# Designing a minibinder for LAMTOR5

This site on Ragulator complex protein LAMTOR5 poses a mixed chemical problem: hydrophobic side chains lie beside acidic ones and an exposed strand edge. A binder must displace water from this surface while satisfying the polar groups it buries. All structures here are predicted, and every outcome comes from scoring their interfaces rather than from measurement.

Target sequence: MEATLEQHLEDTMKNPSIVGVLCTDSQGLNLGCRGTLSDEHAGVISVLAQQAAKLTSDPTDIPVVCLESDNGNIMIQKHDGITVAVHKMA

Starting binder: EEERRRFREKAFSPLLPEFLRLALEAIEEAVESGEDTRTVKLTASLEYEDDDGEEAEIEFRLIIEARRRSN

Backbone model:
Amino acid sequence: MEATLEQHLEDTMKNPSIVGVLCTDSQGLNLGCRGTLSDEHAGVISVLAQQAAKLTSDPTDIPVVCLESDNGNIMIQKHDGITVAVHKMA
Amino acid sequence: EEERRRFREKAFSPLLPEFLRLALEAIEEAVESGEDTRTVKLTASLEYEDDDGEEAEIEFRLIIEARRRSN
């Protein structure tokens, strides 16, 4: 289980535009991270995704939280109880 | 050019917790106000010191979009 996720994180980081990745569970537990995203970000990222879900009235709609900046974008999306955050440059 | 990019990346890492906190506050305010978000927008800036010793800012925008997923 963890080995499969770790491989997925490694594969994600092979994209030269991606400089950080982090996965959390529904409780905010850091399931794995790489690069610019680390353990200290897991809780807030999880809560961001949970709060964003409250802004949609349809439970089948999945909000994507995007932090756009001059130093890249952080996209956060929850899927099947797993929250994934990706920090992508350019 | 490479040194400026490395400096911006180093400055971004310490600012990231603050970016995340401001984004969370904005989402929580939208939830409290009862907004039905197709787009929640926030523009904010955080200050840092660049390679030249001058104060600089990183501006960011928070965007939330609802996307449907296939079942």

The binder lays its helix across the site and pairs its second strand with the target's edge. Each candidate mutates the baseline, the best design so far. Residues belong to the binder unless marked as the target's.

## Asp36 to Val, Arg61 to Lys, Leu62 to Tyr, Ala66 to Tyr

How do these loop and strand mutations fare? Predicted binding is weaker. In the baseline, Arg61 forms a salt bridge with target Glu68, while Leu62 and Ala66 touch target Leu67 and Asp61. The tyrosines may crowd the paired strands, but the candidate cannot be placed reliably.

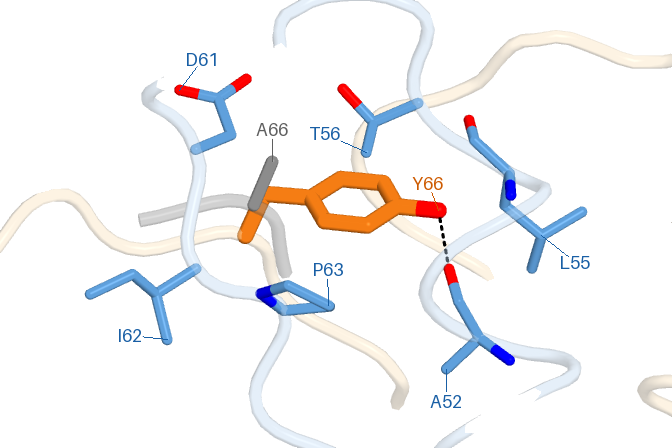
Ala66 to Tyr near target Leu55, Asp61 and Pro63, with the old side chain gray, the new orange and target residues blue. Dashes in these pictures mark polar contacts in a single prediction; the text counts only contacts that most of the models share.

## Ile27 to Phe, Glu65 to Asn

What follows from an aromatic ring and a neutral amide? The pair is computed to be unfavorable. Ile27 sits among target Leu48, Gln51 and Val65, where a ring may be too bulky. Glu65 bonds to target Val64 through its backbone, as asparagine also could. The new contacts are uncertain.

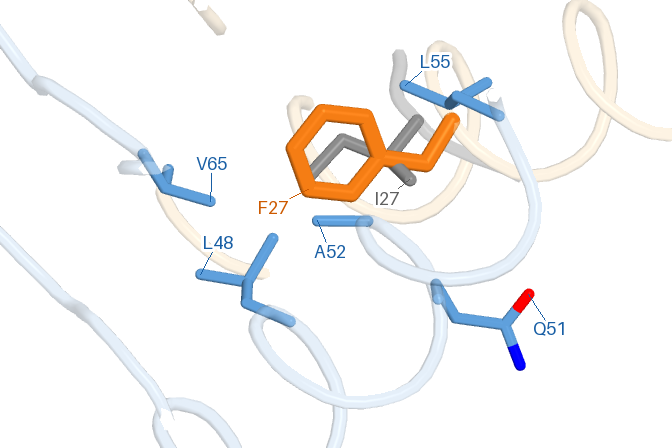
Ile27 to Phe among target Leu48, Gln51 and Val65.

## Arg8 to Ser, Ile27 to Asp

Do short polar residues suit these helix positions? They are predicted to diminish binding sharply, and no dependable complex emerges. Arg8 ordinarily touches target Asn71, but the likelier cost is burying aspartate's charge beside target Leu48 and Val65.

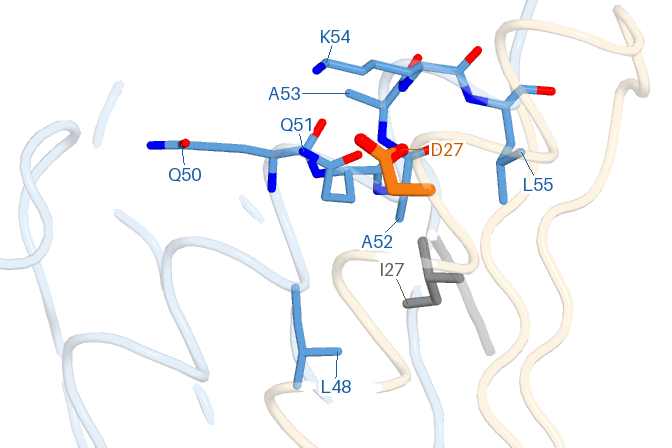
Ile27 to Asp, overlaid on the baseline pose, near target Leu48, Gln51 and Leu55.

## Ala23 to Leu, Glu35 to Gln, Phe60 to Tyr, Ile64 to Arg

Where does this combination rank? It is inferior by the score. Baseline Phe60 meets target Leu67 and Ser69, and Ile64 meets target Leu55 and Val65. Arginine plausibly mismatches those last hydrophobic partners, although the modelled arrangement is too uncertain to tell.

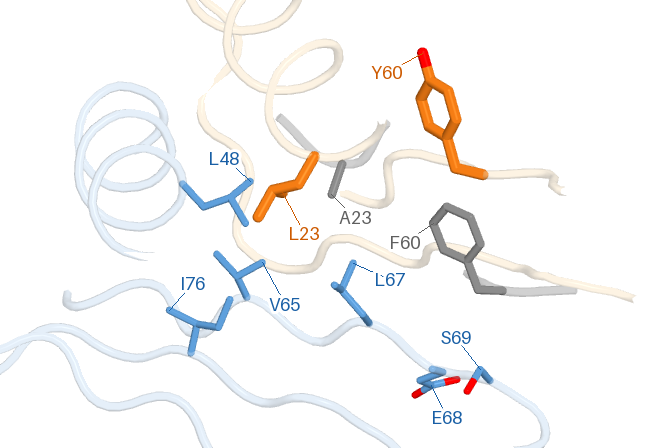
Ala23 to Leu and Phe60 to Tyr, overlaid on the baseline pose, near target Leu48, Leu67 and Ser69.

## Ile63 to Ser, Ile64 to Val, Glu65 to Arg

What if consecutive strand residues change? Predicted binding is about the same, so the baseline stays. Ser63 and Arg65 retain backbone hydrogen bonds to target Cys66 and Val64, and the new valine still reaches target Leu55 and Val65. Preserved pairing may explain why lost packing, including against target Glu68, matters little.

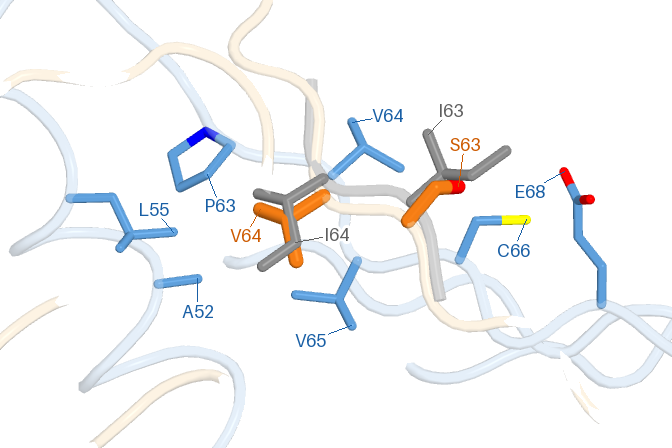
Ile64 to Val and Ile63 to Ser beside target Leu55, Val65 and Cys66.

## Leu16 to Pro, Ile27 to Val, Ala30 to Lys, Arg61 to Lys

How does the interface respond? Expected affinity hardly moves, and the mutations are not kept. Pro16 loses target His41 and Ile74, Val27 loses target Val65, Lys61 loses the salt bridge, and Phe12 disengages. Leu15 and Phe19 take over target His41 and Ile74, perhaps compensating.

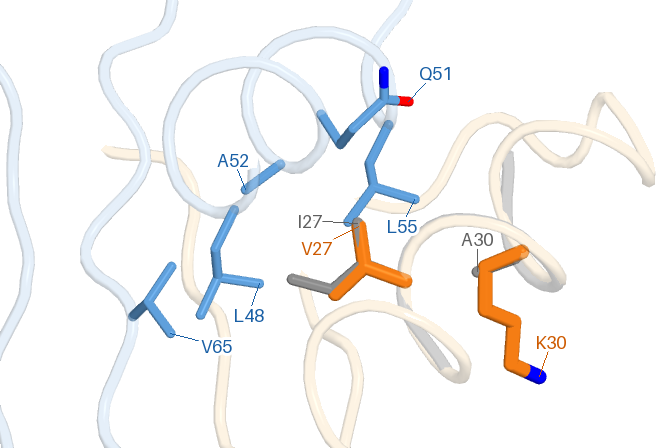
Ile27 to Val and Ala30 to Lys near target Leu48, Gln51 and Leu55.

## Leu20 to Met, Thr37 to Pro, Glu59 to Arg

What comes of changing helix, loop and strand together? This candidate is predicted to boost binding greatly and becomes the baseline. Glu59 only grazes the target's acidic Glu68 and Asp70, whereas Arg59 forms a salt bridge and backbone hydrogen bonds with that aspartate. Reversing the charge plausibly turns repulsion into attraction.

Met20 keeps target Val44 and Ile45 while exchanging target His41 for Leu48 and Leu67. Pro37 rests against target Leu55, replacing a backbone hydrogen bond. Any of the three could contribute.

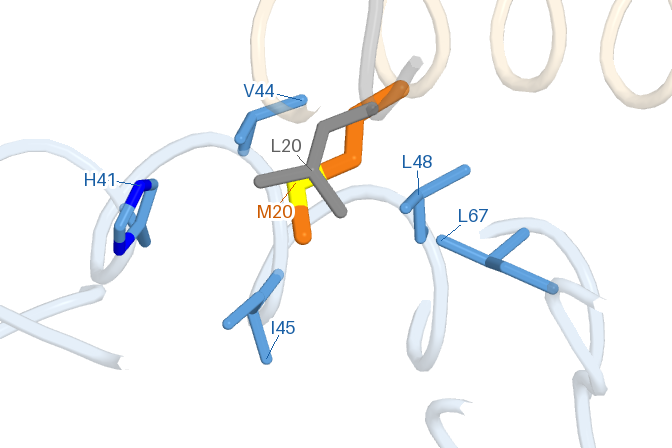
Leu20 to Met among target Val44, Ile45, Leu48 and Leu67.

## Phe12 to Ile, Leu16 to Gln, Leu24 to Ala, Ile64 to Ser

What do smaller or more polar residues do here? They are expected to reduce affinity severely. In the baseline, Phe12 covers target Asn71, Ile74 and His87, Leu16 shares that isoleucine, and Leu24 covers target Val47, Leu48 and Gln51. Reduced hydrophobic burial is a likely cause, though the candidate's placement is unresolved.

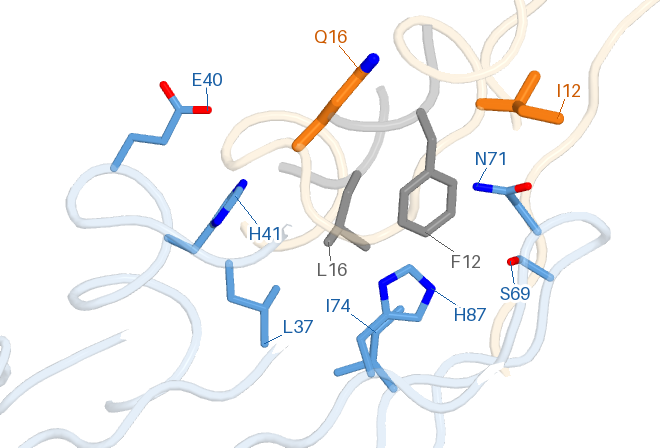
Phe12 to Ile and Leu16 to Gln, overlaid on the baseline pose, near target His41, Ile74 and His87.

## Leu42 to His, Ile64 to Val, Arg67 to Val

How do mutations across both strands compare? Predicted binding is much weaker. Val64 touches target Leu55, and Val67 preserves contacts with target Ile62 and Val64, but Leu16, Met20 and Arg59 lose interactions. Position 42 has no stable target contact either way, so histidine might act through the binder's fold.

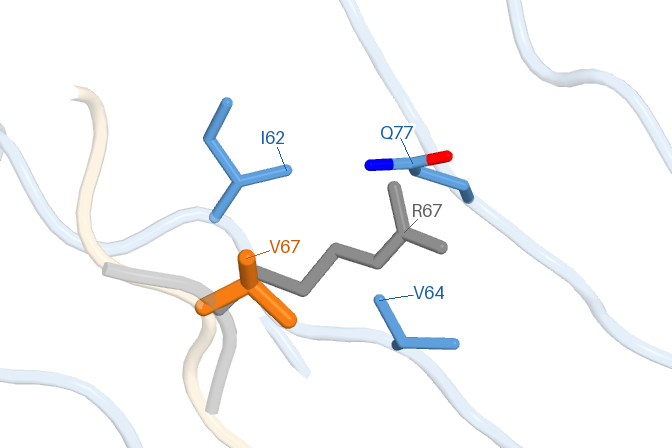
Arg67 to Val beside target Ile62, Val64 and Gln77.

## Glu9 to Gln, Phe19 to Leu, Ala23 to Ile, Arg68 to Glu

What is their joint effect? It is computed to be strongly unfavorable, leaving no trustworthy geometry. Baseline Phe19 lies against target Leu67, with Ala23 nearby, so resizing both may spoil the fit. Glu68 could also be repelled by target Asp61.

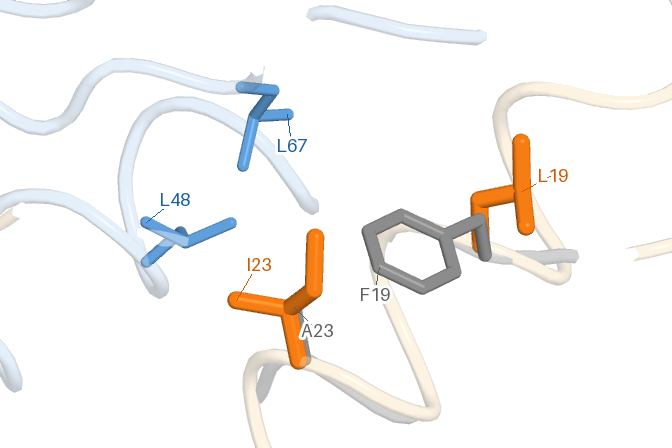
Ala23 to Ile and Phe19 to Leu beside target Leu48 and Leu67.

## Pro37 to Asn, Glu65 to Ile

Does this pair shift the ranking? The candidate is far inferior by the score. Asn37 largely releases target Leu55, while Ile65 keeps the backbone bond to target Val64. Val40 and Ile64 gain packing, but Arg59 loses its salt bridge to target Asp70, which may matter more.

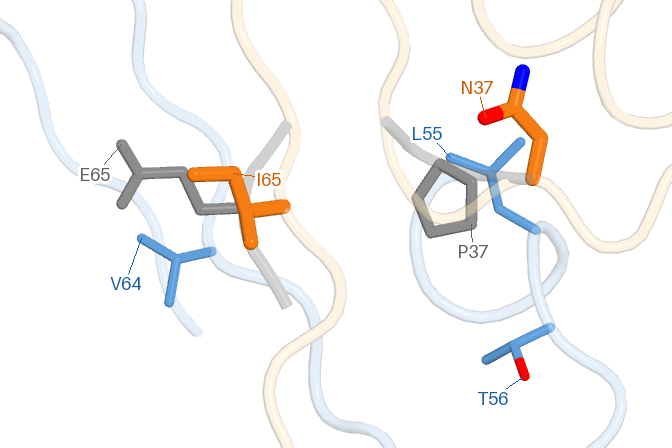
Glu65 to Ile and Pro37 to Asn near target Leu55, Thr56 and Val64.

## Ser13 to Gln, Arg67 to Val

What if one side chain lengthens and another shortens? The change is expected to reduce affinity. Gln13, like serine, only brushes target Glu40 and His41, and Val67 retains target Ile62 and Val64. These contacts do not explain the decline.

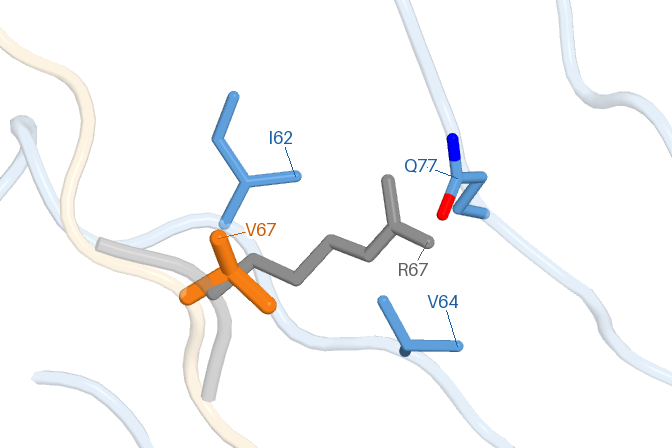
Arg67 to Val near target Ile62, Val64 and Gln77.

## Ser13 to Tyr, Leu16 to Ile, Glu28 to His, Glu35 to Ile

How do the helix and adjoining loop take these mutations? Binding is predicted to diminish markedly. Baseline Leu16 and Glu28 contact target Ile74 and Gln51, respectively. Tyrosine might crowd target Glu40 and His41, but without a credible complex the cause stays open.

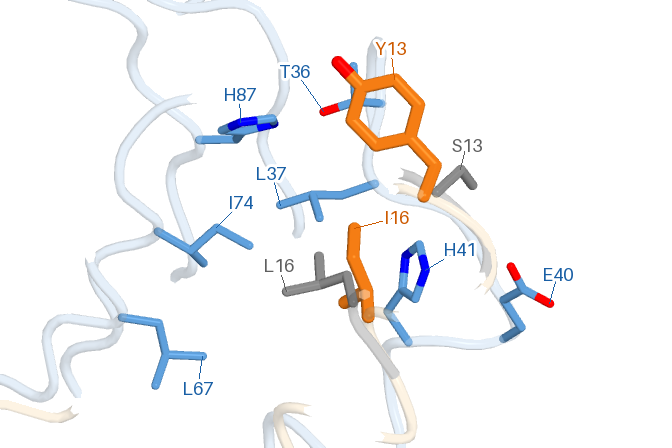
Leu16 to Ile and Ser13 to Tyr near target Glu40, His41 and Ile74.

## Pro17 to Leu, Glu65 to Arg

What do leucine and arginine do here? They are expected to enhance affinity, and both enter the baseline. Leu17 extends proline's contact with target His41 to target Glu40, and leucine generally suits a helix better. Arg65 keeps its backbone bond and adds packing against target Cys66, while Ser13 gains a hydrogen bond to target His41. Arg65 also appears in an earlier neutral candidate, so its own share is unclear.

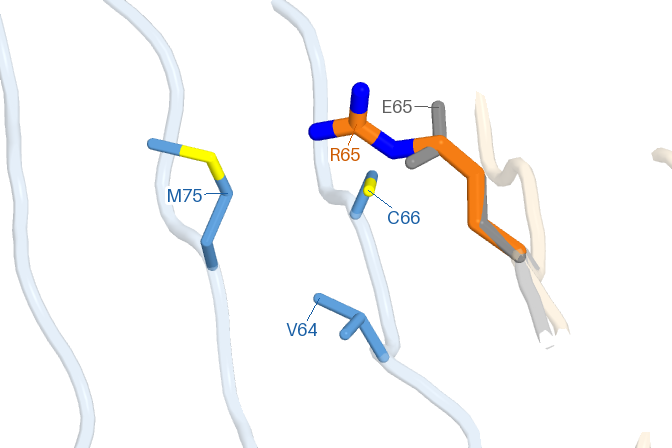
Glu65 to Arg beside target Val64, Cys66 and Met75.

## Ser13 to Gln, Leu24 to Trp

What happens with larger helix residues? Predicted binding is essentially unchanged, and the baseline stands. Gln13 reaches target Thr36 but gives up serine's hydrogen bond to target Glu40. Trp24 keeps target Val47 while losing target Leu48 and Gln51. Gains and losses may cancel.

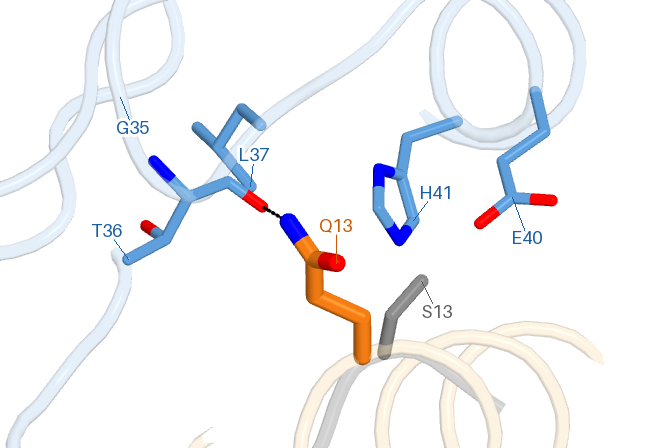
Ser13 to Gln near target Thr36, Glu40 and His41.

## Leu16 to Gln, Ile27 to Thr, Glu28 to Arg, Val31 to Leu

How does this version of the helix fare? It is computed to be highly unfavorable, and its position is uncertain. In the baseline, Leu16 meets target Ile74, Ile27 and Glu28 meet target Gln51, and Val31 meets target Lys54 and Leu55. Polar residues at 16 and 27 probably erode the helix's hydrophobic face.

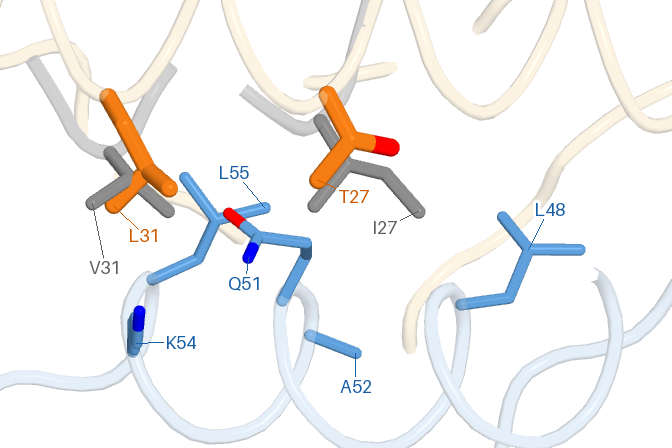
Ile27 to Thr and Val31 to Leu near target Gln51, Lys54 and Leu55.

## Phe19 to Leu, Phe60 to Tyr, Arg61 to Ala, Leu62 to Ala

What results from altering two aromatics and introducing two alanines? Predicted binding is far weaker. Baseline Phe19 and Phe60 touch target Leu67 and Ser69, and alanine cannot reproduce Arg61's salt bridge to target Glu68. Shortening Leu62 might also loosen the fold, though no reliable structure separates these possibilities.

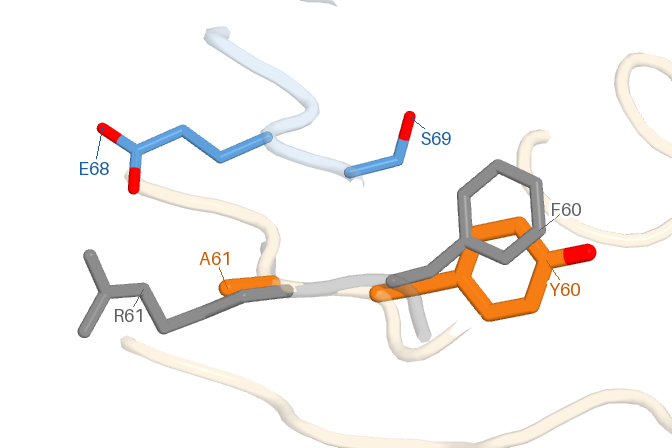
Arg61 to Ala and Phe60 to Tyr beside target Glu68 and Ser69.

## Leu16 to Met, Met20 to Ile, Val31 to Ile, Ala66 to Val

What about exchanges among hydrophobic residues? This candidate is superior by the score, and all its mutations are kept. Met16 reaches beyond target Ile74 to target Leu37 and His41. Ile20 holds target Val44, Leu48 and Leu67 but drops target Ile45. Ile31 adds target Gln51, Val66 settles against target Asp61, and Arg67 and Arg69 gain backbone bonds to target Ile62 and Thr60. Closer fit and longer pairing may together explain the gain.

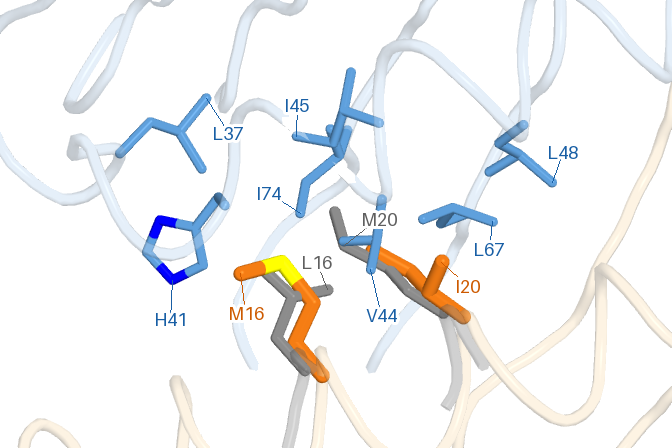
Met20 to Ile and Leu16 to Met among target Leu37, His41, Val44, Leu48 and Ile74.

## What this target wants from a binder

That last candidate is the best overall, with far stronger predicted binding than the start.

Final binder: EEERRRFREKAFSPLMLEFIRLALEAIEEAIESGEDPRTVKLTASLEYEDDDGEEAEIRFRLIIRVRRRSN

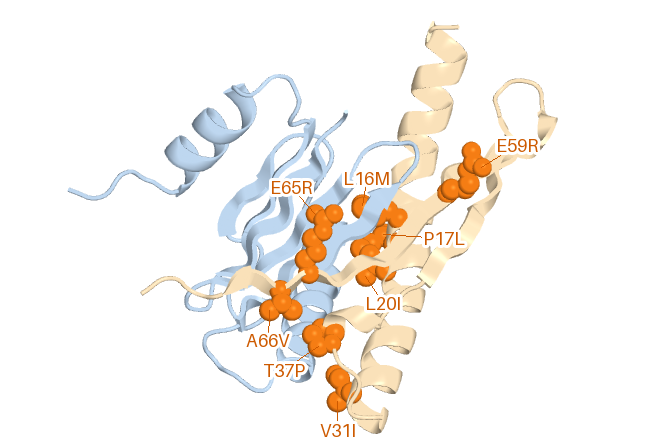
The final complex, with the target pale blue, the binder pale orange and side chains that differ from the start as orange spheres.

The predictions favor a hydrophobic helix face: Phe12 and Met16 over target Ile74, Leu17 at target His41, Phe19 at target Leu67, and aliphatic residues at 20, 24, 27 and 31 along the target helix from Val44 to Leu55. Pro37 adds cover at that end.

They also favor a strand that pairs backbone to backbone with the target and carries positive charge. Arg59 meets target Asp70, Arg61 and Arg65 meet target Glu68, and Arg67 hydrogen-bonds to target Gln77.

Candidates with polar or aromatic residues at 27, polar or charged ones at 64, glutamine at 16, leucine at 19 or valine at 67 all have weaker predicted binding. These choices are best avoided, with the caution that each appears only alongside other mutations.